Designing a minibinder against nucleoside diphosphate kinase regulator

The target was the nucleoside diphosphate kinase regulator from Pseudomonadota.

Target sequence: MIDEFAKPDVAVPQSDHARLLRLAETLARRNPDLATQLFQELERAEILPDDTDRSIVRMGSTLDYETGNGDTRSVTLVFPSDENISLGQVSVLTPVGVALLGLSAGSQMDWHTRDGRTQRLKVTRIDSQPTPVSDPVMAGATASSSAQAN

Starting binder sequence: DDDEEEEEIIDLRLDFYEKFEDEFLAYALGESEGGAFDANSERWKKFLAAYKKLNAKVEEIKRRRRRRRRRQ

Predicted complex (target, then binder):
Amino acid sequence: MIDEFAKPDVAVPQSDHARLLRLAETLARRNPDLATQLFQELERAEILPDDTDRSIVRMGSTLDYETGNGDTRSVTLVFPSDENISLGQVSVLTPVGVALLGLSAGSQMDWHTRDGRTQRLKVTRIDSQPTPVSDPVMAGATASSSAQAN
Amino acid sequence: DDDEEEEEIIDLRLDFYEKFEDEFLAYALGESEGGAFDANSERWKKFLAAYKKLNAKVEEIKRRRRRRRRRQ
Repeated sequence: MIDEFAKPDVAVPQSDHARLLRLAETLARRNPDLATQLFQELERAEILPDDTDRSIVRMGSTLDYETGNGDTRSVTLVFPSDENISLGQVSVLTPVGVALLGLSAGSQMDWHTRDGRTQRLKVTRIDSQPTPVSDPVMAGATASSSAQAN
Repeated sequence: DDDEEEEEIIDLRLDFYEKFEDEFLAYALGESEGGAFDANSERWKKFLAAYKKLNAKVEEIKRRRRRRRRRQ
């Protein structure tokens, strides 16, 4: 039953959910284990509106997490084409990215390494918009090429 | 077409992770052999060099996609 495994709740915005399903389908041929893992998370995920105020790790979120060594890292979760770990952008194709997807701030994820040891990541902060560019309208996100002709 | 290019990018990334899984995991978790990750190590330099090459290939694929997306 579900209660035998410590699975944190997962919530994913609708547009992310749709894109991640397509990604999982593409993965199925090449890496069926990763694809199955992603399908399972998406199947159980709560689907949220894209403008949700929920504090969750969504695609594009910048978040802080703490490792078992006490190190703190800041990463941005992205799709594969946008990955650049030199800029802190980690894709959902990685074990860390899959584990972080849809988690709430304050949640922790335990993993078992191949040698049986438990690894712990704790999400300490989620900054889905880490700068005051929370006005994408002013930055032209809604008014860029399509709204100019208005 | 866009589906083919997206799949190509995914294949390149997966090949990279399979080859450098330990380095990527150590980077992401802050773990390394000996306890501390050394950004100046030959292991890290080799990882970064391979990653730059991967990202250059990904950028070529994205450039090809942009050429197809130019509006008529």

Binding was never measured, and every structure and outcome described here was predicted by computation.

1. The first candidate, p.Tyr51Phe, changed a tyrosine in the binder's second helix that lay against target Glu83, Asn84 and Ile85 and hydrogen-bonded to Glu83 and the Ile85 backbone. This form was predicted to perform on a par with the starting design, which was retained. Phenylalanine kept the packing without those bonds, and binder Asn55 bonded to the target Glu83 backbone. The hydroxyl appeared dispensable.

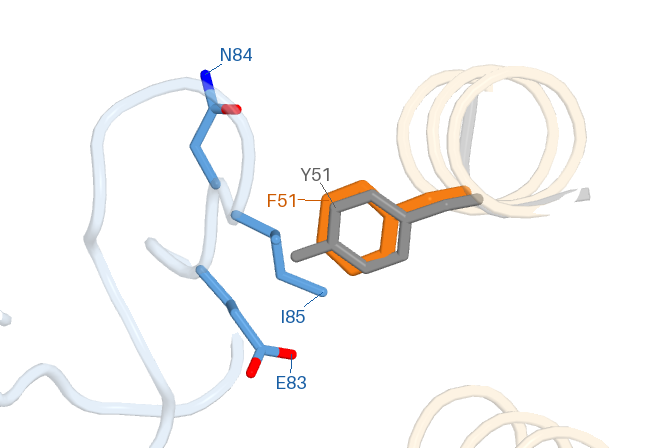
Replacement p.Tyr51Phe, with the old side chain in gray, the new one in orange, and target Glu83, Asn84 and Ile85 in blue. Dashes in these pictures mark polar contacts in a single prediction; only those that persist from model to model count as bonds in the text.

2. In the first helix, p.Ala28Lys replaced an alanine that touched target Val96 and bonded through its backbone to target Tyr65. Predicted binding was weaker than that of the best design so far. Lysine kept that bond but traded Val96 for target Ile85 and Val90, also bonding to the Ile85 backbone. A long, charged side chain may have fitted these largely nonpolar surroundings poorly.

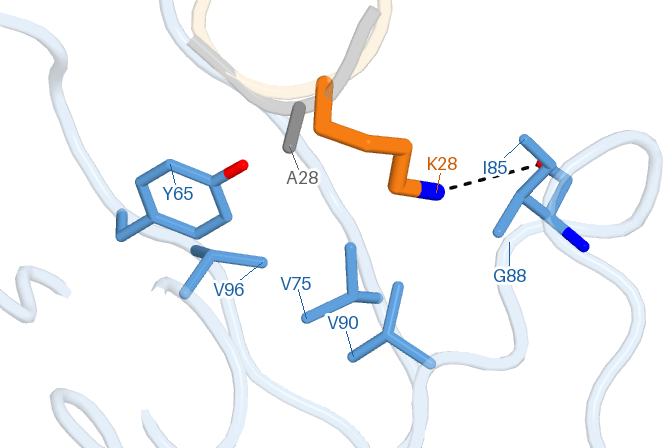
Replacement p.Ala28Lys among target Tyr65, Ile85, Val90 and Val96.

3. Replacement p.Glu7Asn altered a first-helix glutamate that rested on target Thr26 and formed a salt bridge with target Arg29. The computed effect on binding was neutral, and the change was not kept. Asparagine only grazed Thr26, suggesting that the salt bridge was not essential.

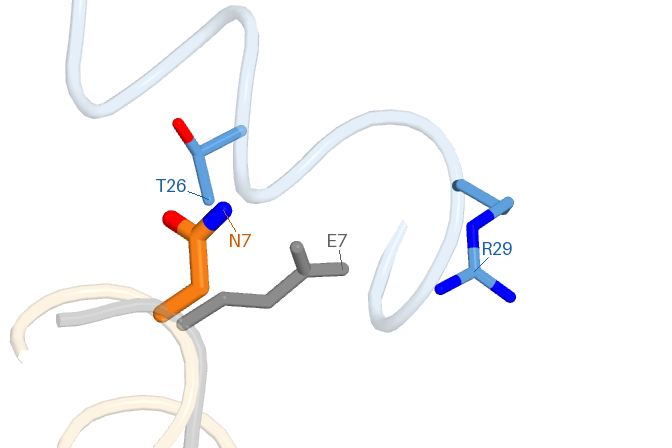
Replacement p.Glu7Asn beside target Thr26 and Arg29.

4. With p.Glu7Gln, the same glutamate next to target Thr26 and Arg29 became an amide of similar size. Relative to the best design so far, this seemed to disfavor complex formation in the model. Glutamine made only faint contact with either residue. Asparagine had lost the salt bridge without penalty, so the contacts did not explain the difference.

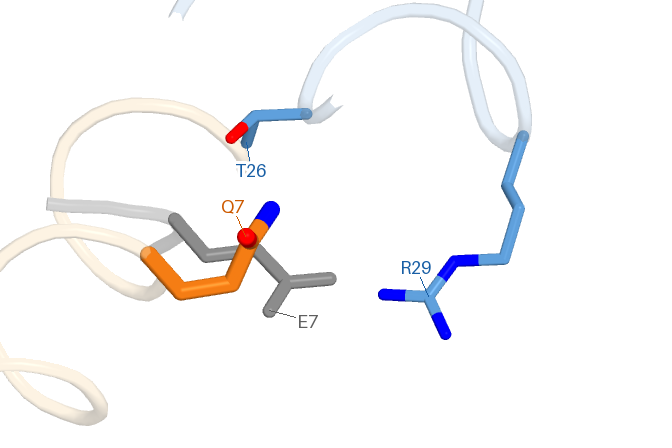
Replacement p.Glu7Gln beside target Thr26 and Arg29.

5. Candidate p.Tyr51Ser removed the binder ring that lay along target Glu83, Asn84 and Ile85. Against the target, it was predicted to perform about as well as the best design so far, which stayed in place. Serine merely brushed Ile85, but binder Phe16 now met that residue and may have compensated for the missing ring.

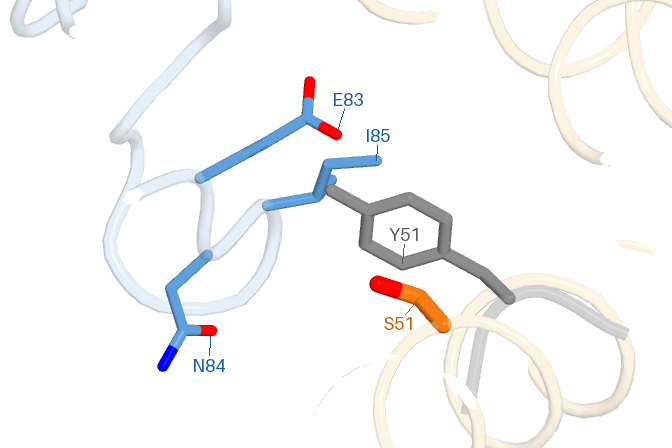
Replacement p.Tyr51Ser with target Glu83, Asn84 and Ile85.

6. In the second helix, p.Lys62Asn replaced a lysine that touched target Ser81, bonded to its backbone and paired with target Asp82. This variant's modelled binding was weaker than that of the best design so far. Asparagine retained only the backbone hydrogen bond, so the lysine's reach and positive charge probably mattered beside the acidic Asp82.

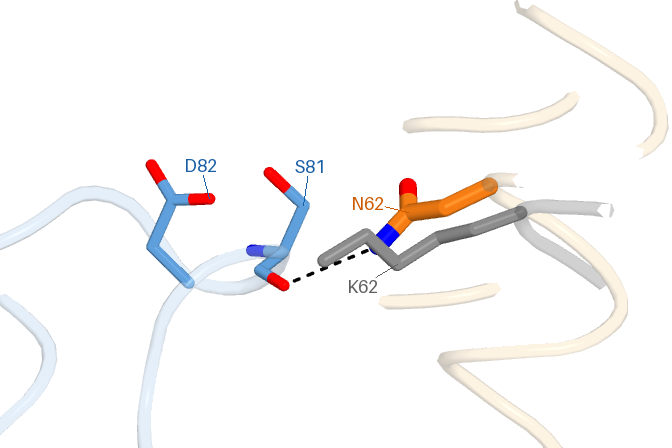
Replacement p.Lys62Asn near target Ser81 and Asp82.

7. Replacement p.Tyr51Leu put a branched aliphatic side chain where tyrosine had contacted target Glu83, Asn84 and Ile85. Its predicted effect on binding was detrimental. Leucine touched Ile85 alone, while binder Leu14 gained contact with target Asn31. Lost contacts hardly explained this, since serine had given up more, though leucine's shape may have been awkward here.

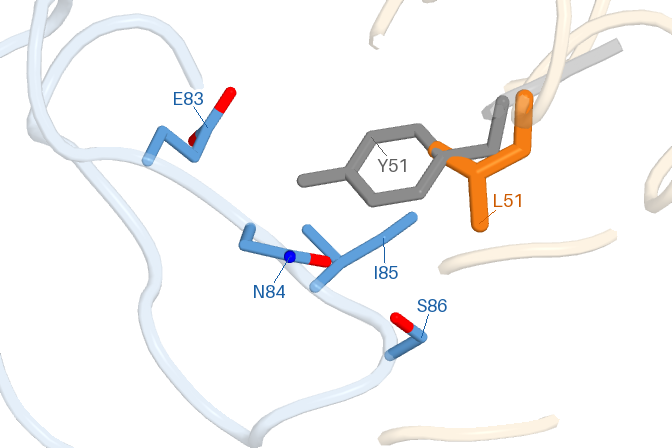
Replacement p.Tyr51Leu with target Glu83, Asn84, Ile85 and Ser86.

8. Candidate p.Arg13Ala shortened a first-helix arginine that formed a salt bridge with target Glu83 and hydrogen-bonded to the backbones of target Pro80 and Glu83. In the prediction, it disfavored complex formation relative to the best design so far. Alanine scarcely reached target Pro80 and Leu93. Binder Ile10 also lost contact with Pro80, as did binder Phe24 and Tyr27 with target Ile85, suggesting that arginine helped seat the whole helix.

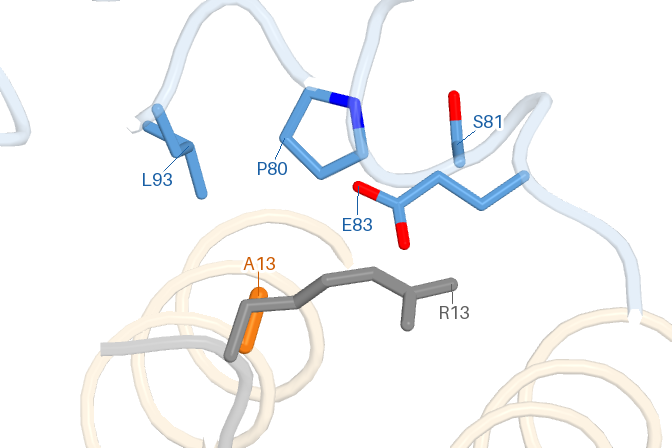
Replacement p.Arg13Ala among target Pro80, Ser81, Glu83 and Leu93.

9. With p.Glu7Tyr, an aromatic residue replaced the glutamate that met target Thr26 and Arg29. This form was expected to perform on a par with the best design so far and was not adopted. Tyrosine leaned on Thr26 without a salt bridge, again implying that a negative charge was optional here.

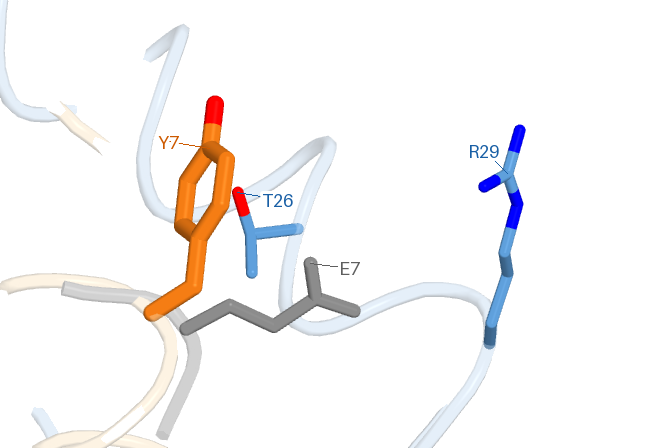
Replacement p.Glu7Tyr beside target Thr26 and Arg29.

10. Replacement p.Phe24Arg exchanged a first-helix ring that sat against target Ile85 and Thr94. Computed binding was weaker than that of the best design so far. Arginine stayed in touch with Thr94 but lost Ile85, whose hydrocarbon side chain was probably better matched by a nonpolar ring than by a charged group.

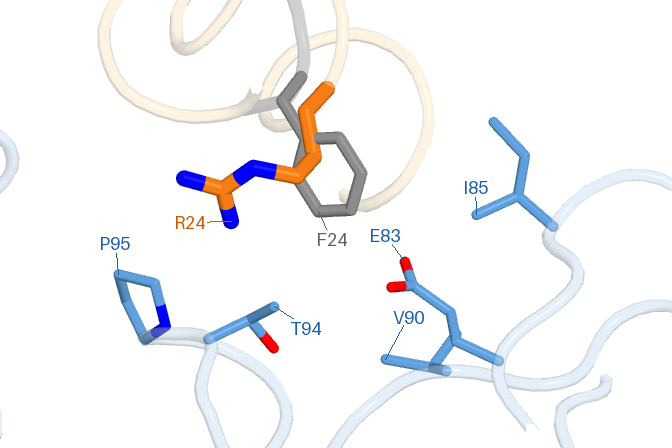
Replacement p.Phe24Arg among target Glu83, Ile85, Val90, Thr94 and Pro95.

11. Candidate p.Leu48Tyr changed a second-helix leucine that had no lasting contact with the target. The predicted effect on binding was neutral, and the starting design remained the best so far. Tyrosine did not engage the target either, which plausibly explained why the extra bulk made little difference.

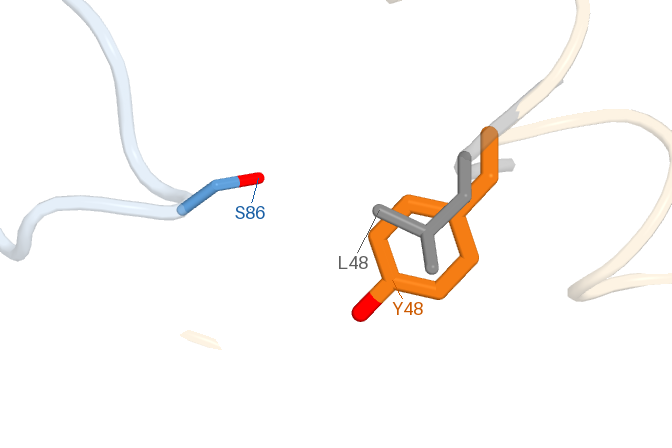
Replacement p.Leu48Tyr with target Ser86.

12. In the first helix, p.Ala26Val enlarged an alanine that made no consistent contact with the target. Relative to the best design so far, this was predicted to favor complex formation, and it was carried forward. Valine only skimmed target Arg73, while the backbone of binder Ala28 gained a hydrogen bond to that residue. The benefit may have been indirect, arising from how this end of the helix settled.

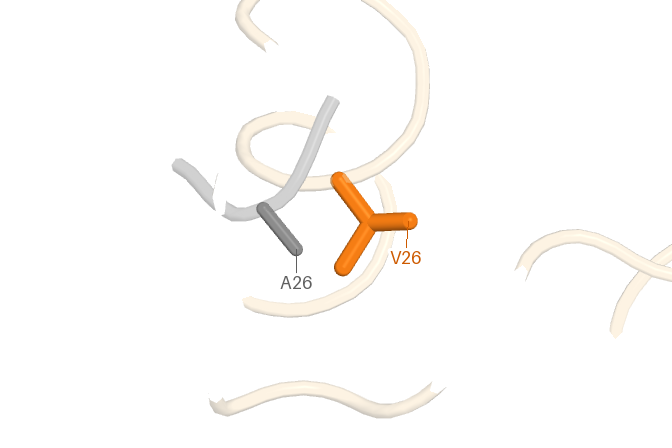
Replacement p.Ala26Val, with no target residue near enough to be drawn.

13. On the Val26 binder, p.Tyr51Asp replaced the tyrosine that touched target Asn84 and Ile85 and bonded to target Glu83 and the Ile85 backbone. This form performed on a par with the best design so far in the model and was not kept. Aspartate preserved the contact and bond with Ile85. Among other shifts, binder Phe24 gained target Val90 and Val96 while binder Tyr17 lost target Leu93, so gains and losses may have balanced.

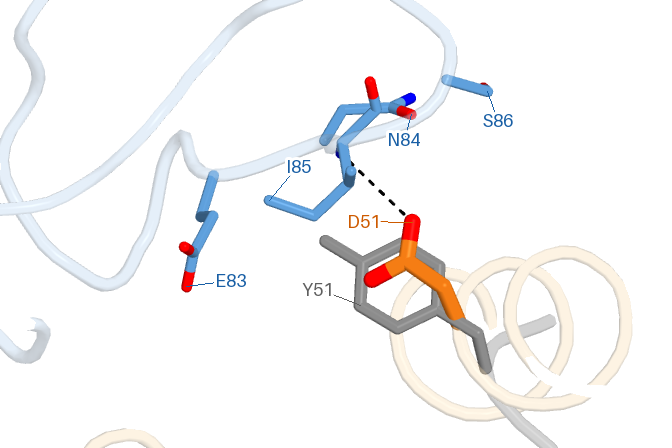
Replacement p.Tyr51Asp with target Glu83, Asn84, Ile85 and Ser86.

14. Candidate p.Asp11Ala removed a first-helix carboxylate that paired with target Arg29 and Arg30. Its predicted binding was weaker than that of the best design so far. Alanine touched Arg30 but could form no salt bridge. Binder Leu14 gained target Leu93 and the binder Ala28 backbone bonded to target Tyr65, but these apparently did not make up for the lost charge pairing.

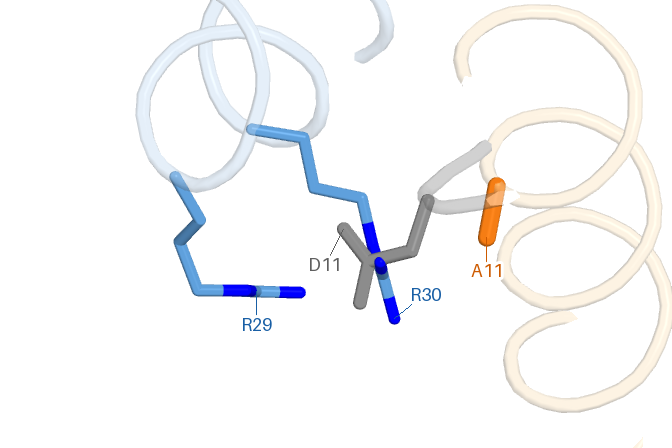
Replacement p.Asp11Ala beside target Arg29 and Arg30.

15. Replacement p.Val58Glu altered a second-helix valine in light contact with target Ser81. The computed effect on binding was strongly detrimental. Glutamate found no stable partner on the target. Binder Arg13 lost its packing against target Pro80, and hydrogen bonds from binder Ala28 to target Arg73 and binder Tyr51 to target Glu83 disappeared. A negative charge near the target's acidic Asp82 and Glu83 may have unsettled the fit.

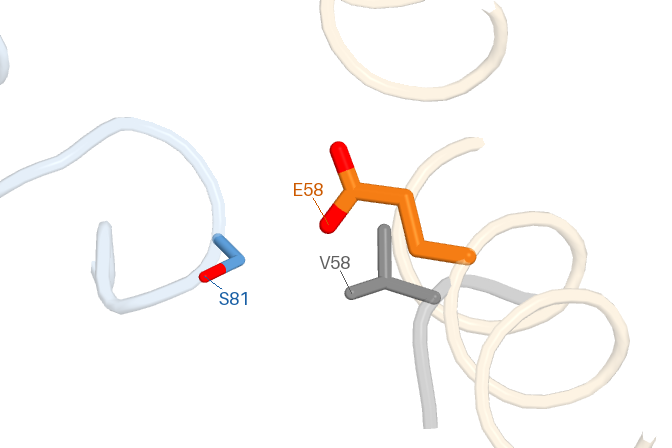
Replacement p.Val58Glu near target Ser81.

16. At the end of the first helix, p.Leu29Tyr replaced a leucine that rested against target Val96. The model indicated that it favored complex formation relative to the best design so far, and it was kept alongside binder Val26. Tyrosine contacted target Val90, Thr94 and Val96 and hydrogen-bonded to Thr94 and the target Ser91 backbone, while its own backbone bonded to target Tyr65. A ring with a polar tip likely suited this mixed surface, outweighing losses that included the bond from binder Tyr17 to target Glu83.

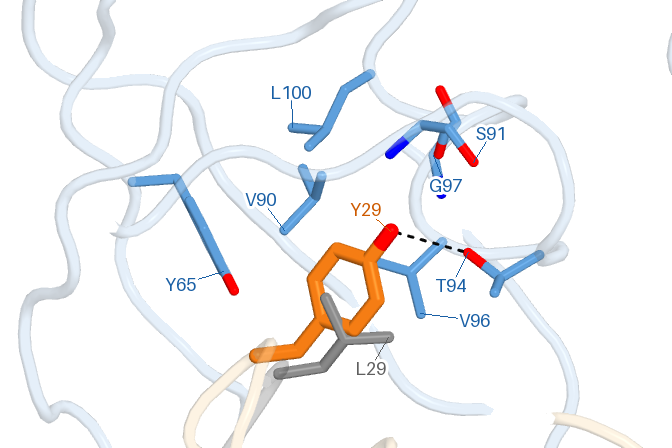
Replacement p.Leu29Tyr among target Tyr65, Val90, Ser91, Thr94 and Val96.

17. Candidate p.Ala28Leu enlarged the neighboring alanine, which by then touched target Ile85. It was predicted to perform worse than the best design so far. Leucine reached target Val90 and Thr94 and bonded through its backbone to target Tyr65 and Arg73. However, binder Tyr29 lost Tyr65 and Val90 and met target Thr67, Gly68 and Trp111. As with lysine, bulk seemed unwelcome, here perhaps because it displaced the tyrosine.

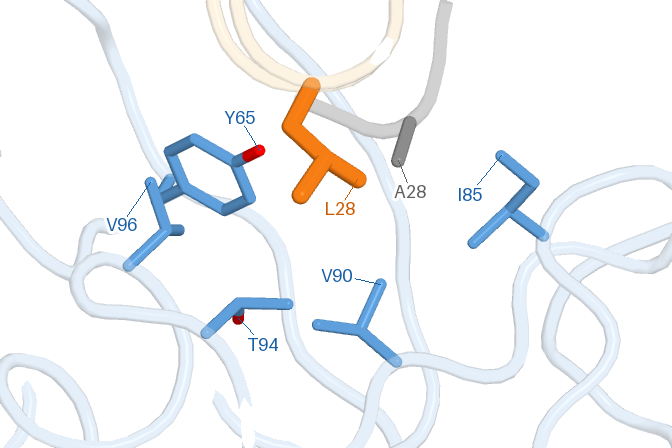
Replacement p.Ala28Leu among target Tyr65, Ile85, Val90, Thr94 and Val96.

18. With p.Tyr17Phe, the hydroxyl was removed from a first-helix ring lying against target Thr94 and Pro95. Modelled binding was on a par with that of the best design so far, which was retained. Phenylalanine kept the same partners, suggesting that the ring supplied what was needed. Elsewhere, the binder Glu18 backbone bonded to target Arg114, and some packing against target Pro80 and Ser81 was lost.

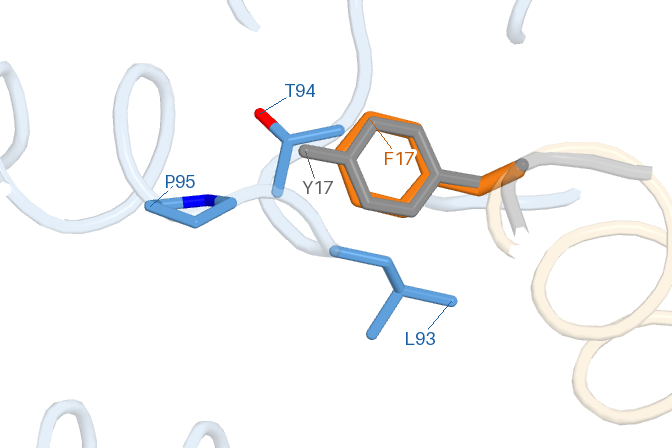
Replacement p.Tyr17Phe beside target Leu93, Thr94 and Pro95.

19. Replacement p.Arg13His exchanged the arginine that contacted target Pro80, Glu83 and Leu93, bonded to the Pro80 and Glu83 backbones, and paired with the Glu83 carboxylate. Its predicted effect on binding was strongly detrimental. Histidine kept Pro80 and Leu93 but lost Glu83 entirely, although binder Tyr17 now bonded to target Glu83 and Ser91. Shorter and mostly uncharged, histidine probably shared alanine's inability to supply arginine's reach and charge.

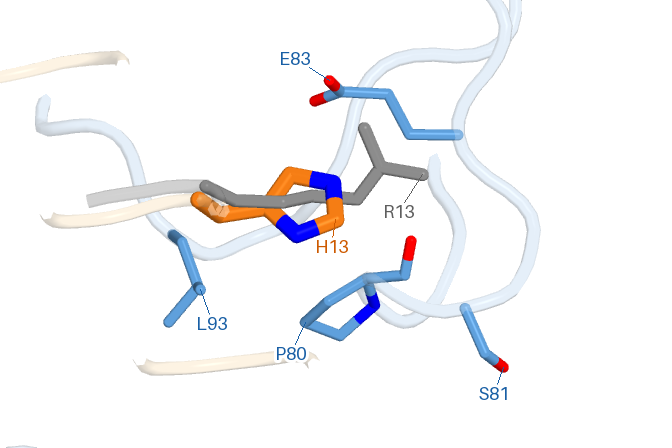
Replacement p.Arg13His among target Pro80, Ser81, Glu83 and Leu93.

The best design overall was p.Ala26Val+p.Leu29Tyr. Its predicted binding was far better than that of the starting design, and its interface was modelled with confidence.

Final binder sequence: DDDEEEEEIIDLRLDFYEKFEDEFLVYAYGESEGGAFDANSERWKKFLAAYKKLNAKVEEIKRRRRRRRRRQ

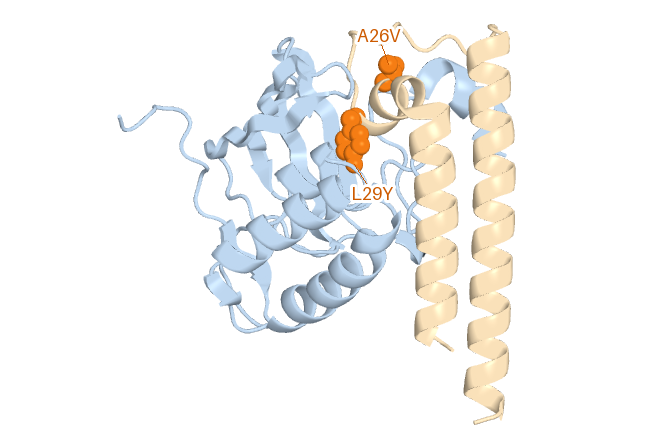
The whole final complex, with the target in pale blue, the binder in pale orange, and the side chains of binder Val26 and Tyr29 as orange spheres.

The predictions favored a binder that complemented the target's charges: arginine at binder position 13 for target Glu83, lysine at 62 for target Asp82, and aspartate at 11 for target Arg30. Toward the end of the binder's first helix, they favored phenylalanine at 24 against target Ile85 and Thr94, valine at 26, a small residue at 28, and tyrosine at 29 to combine packing with hydrogen bonds around target Val90, Ser91, Thr94 and Val96.

Other binder positions were more permissive. Position 17 accepted phenylalanine and 48 accepted tyrosine. Position 7 tolerated asparagine or tyrosine but not glutamine, and 51 tolerated phenylalanine, serine or aspartate but not leucine. The predictions argued against bulk at 28, arginine at 24 and loss of charge at 11, 13 or 62, and most strongly against histidine at 13 and glutamate at 58.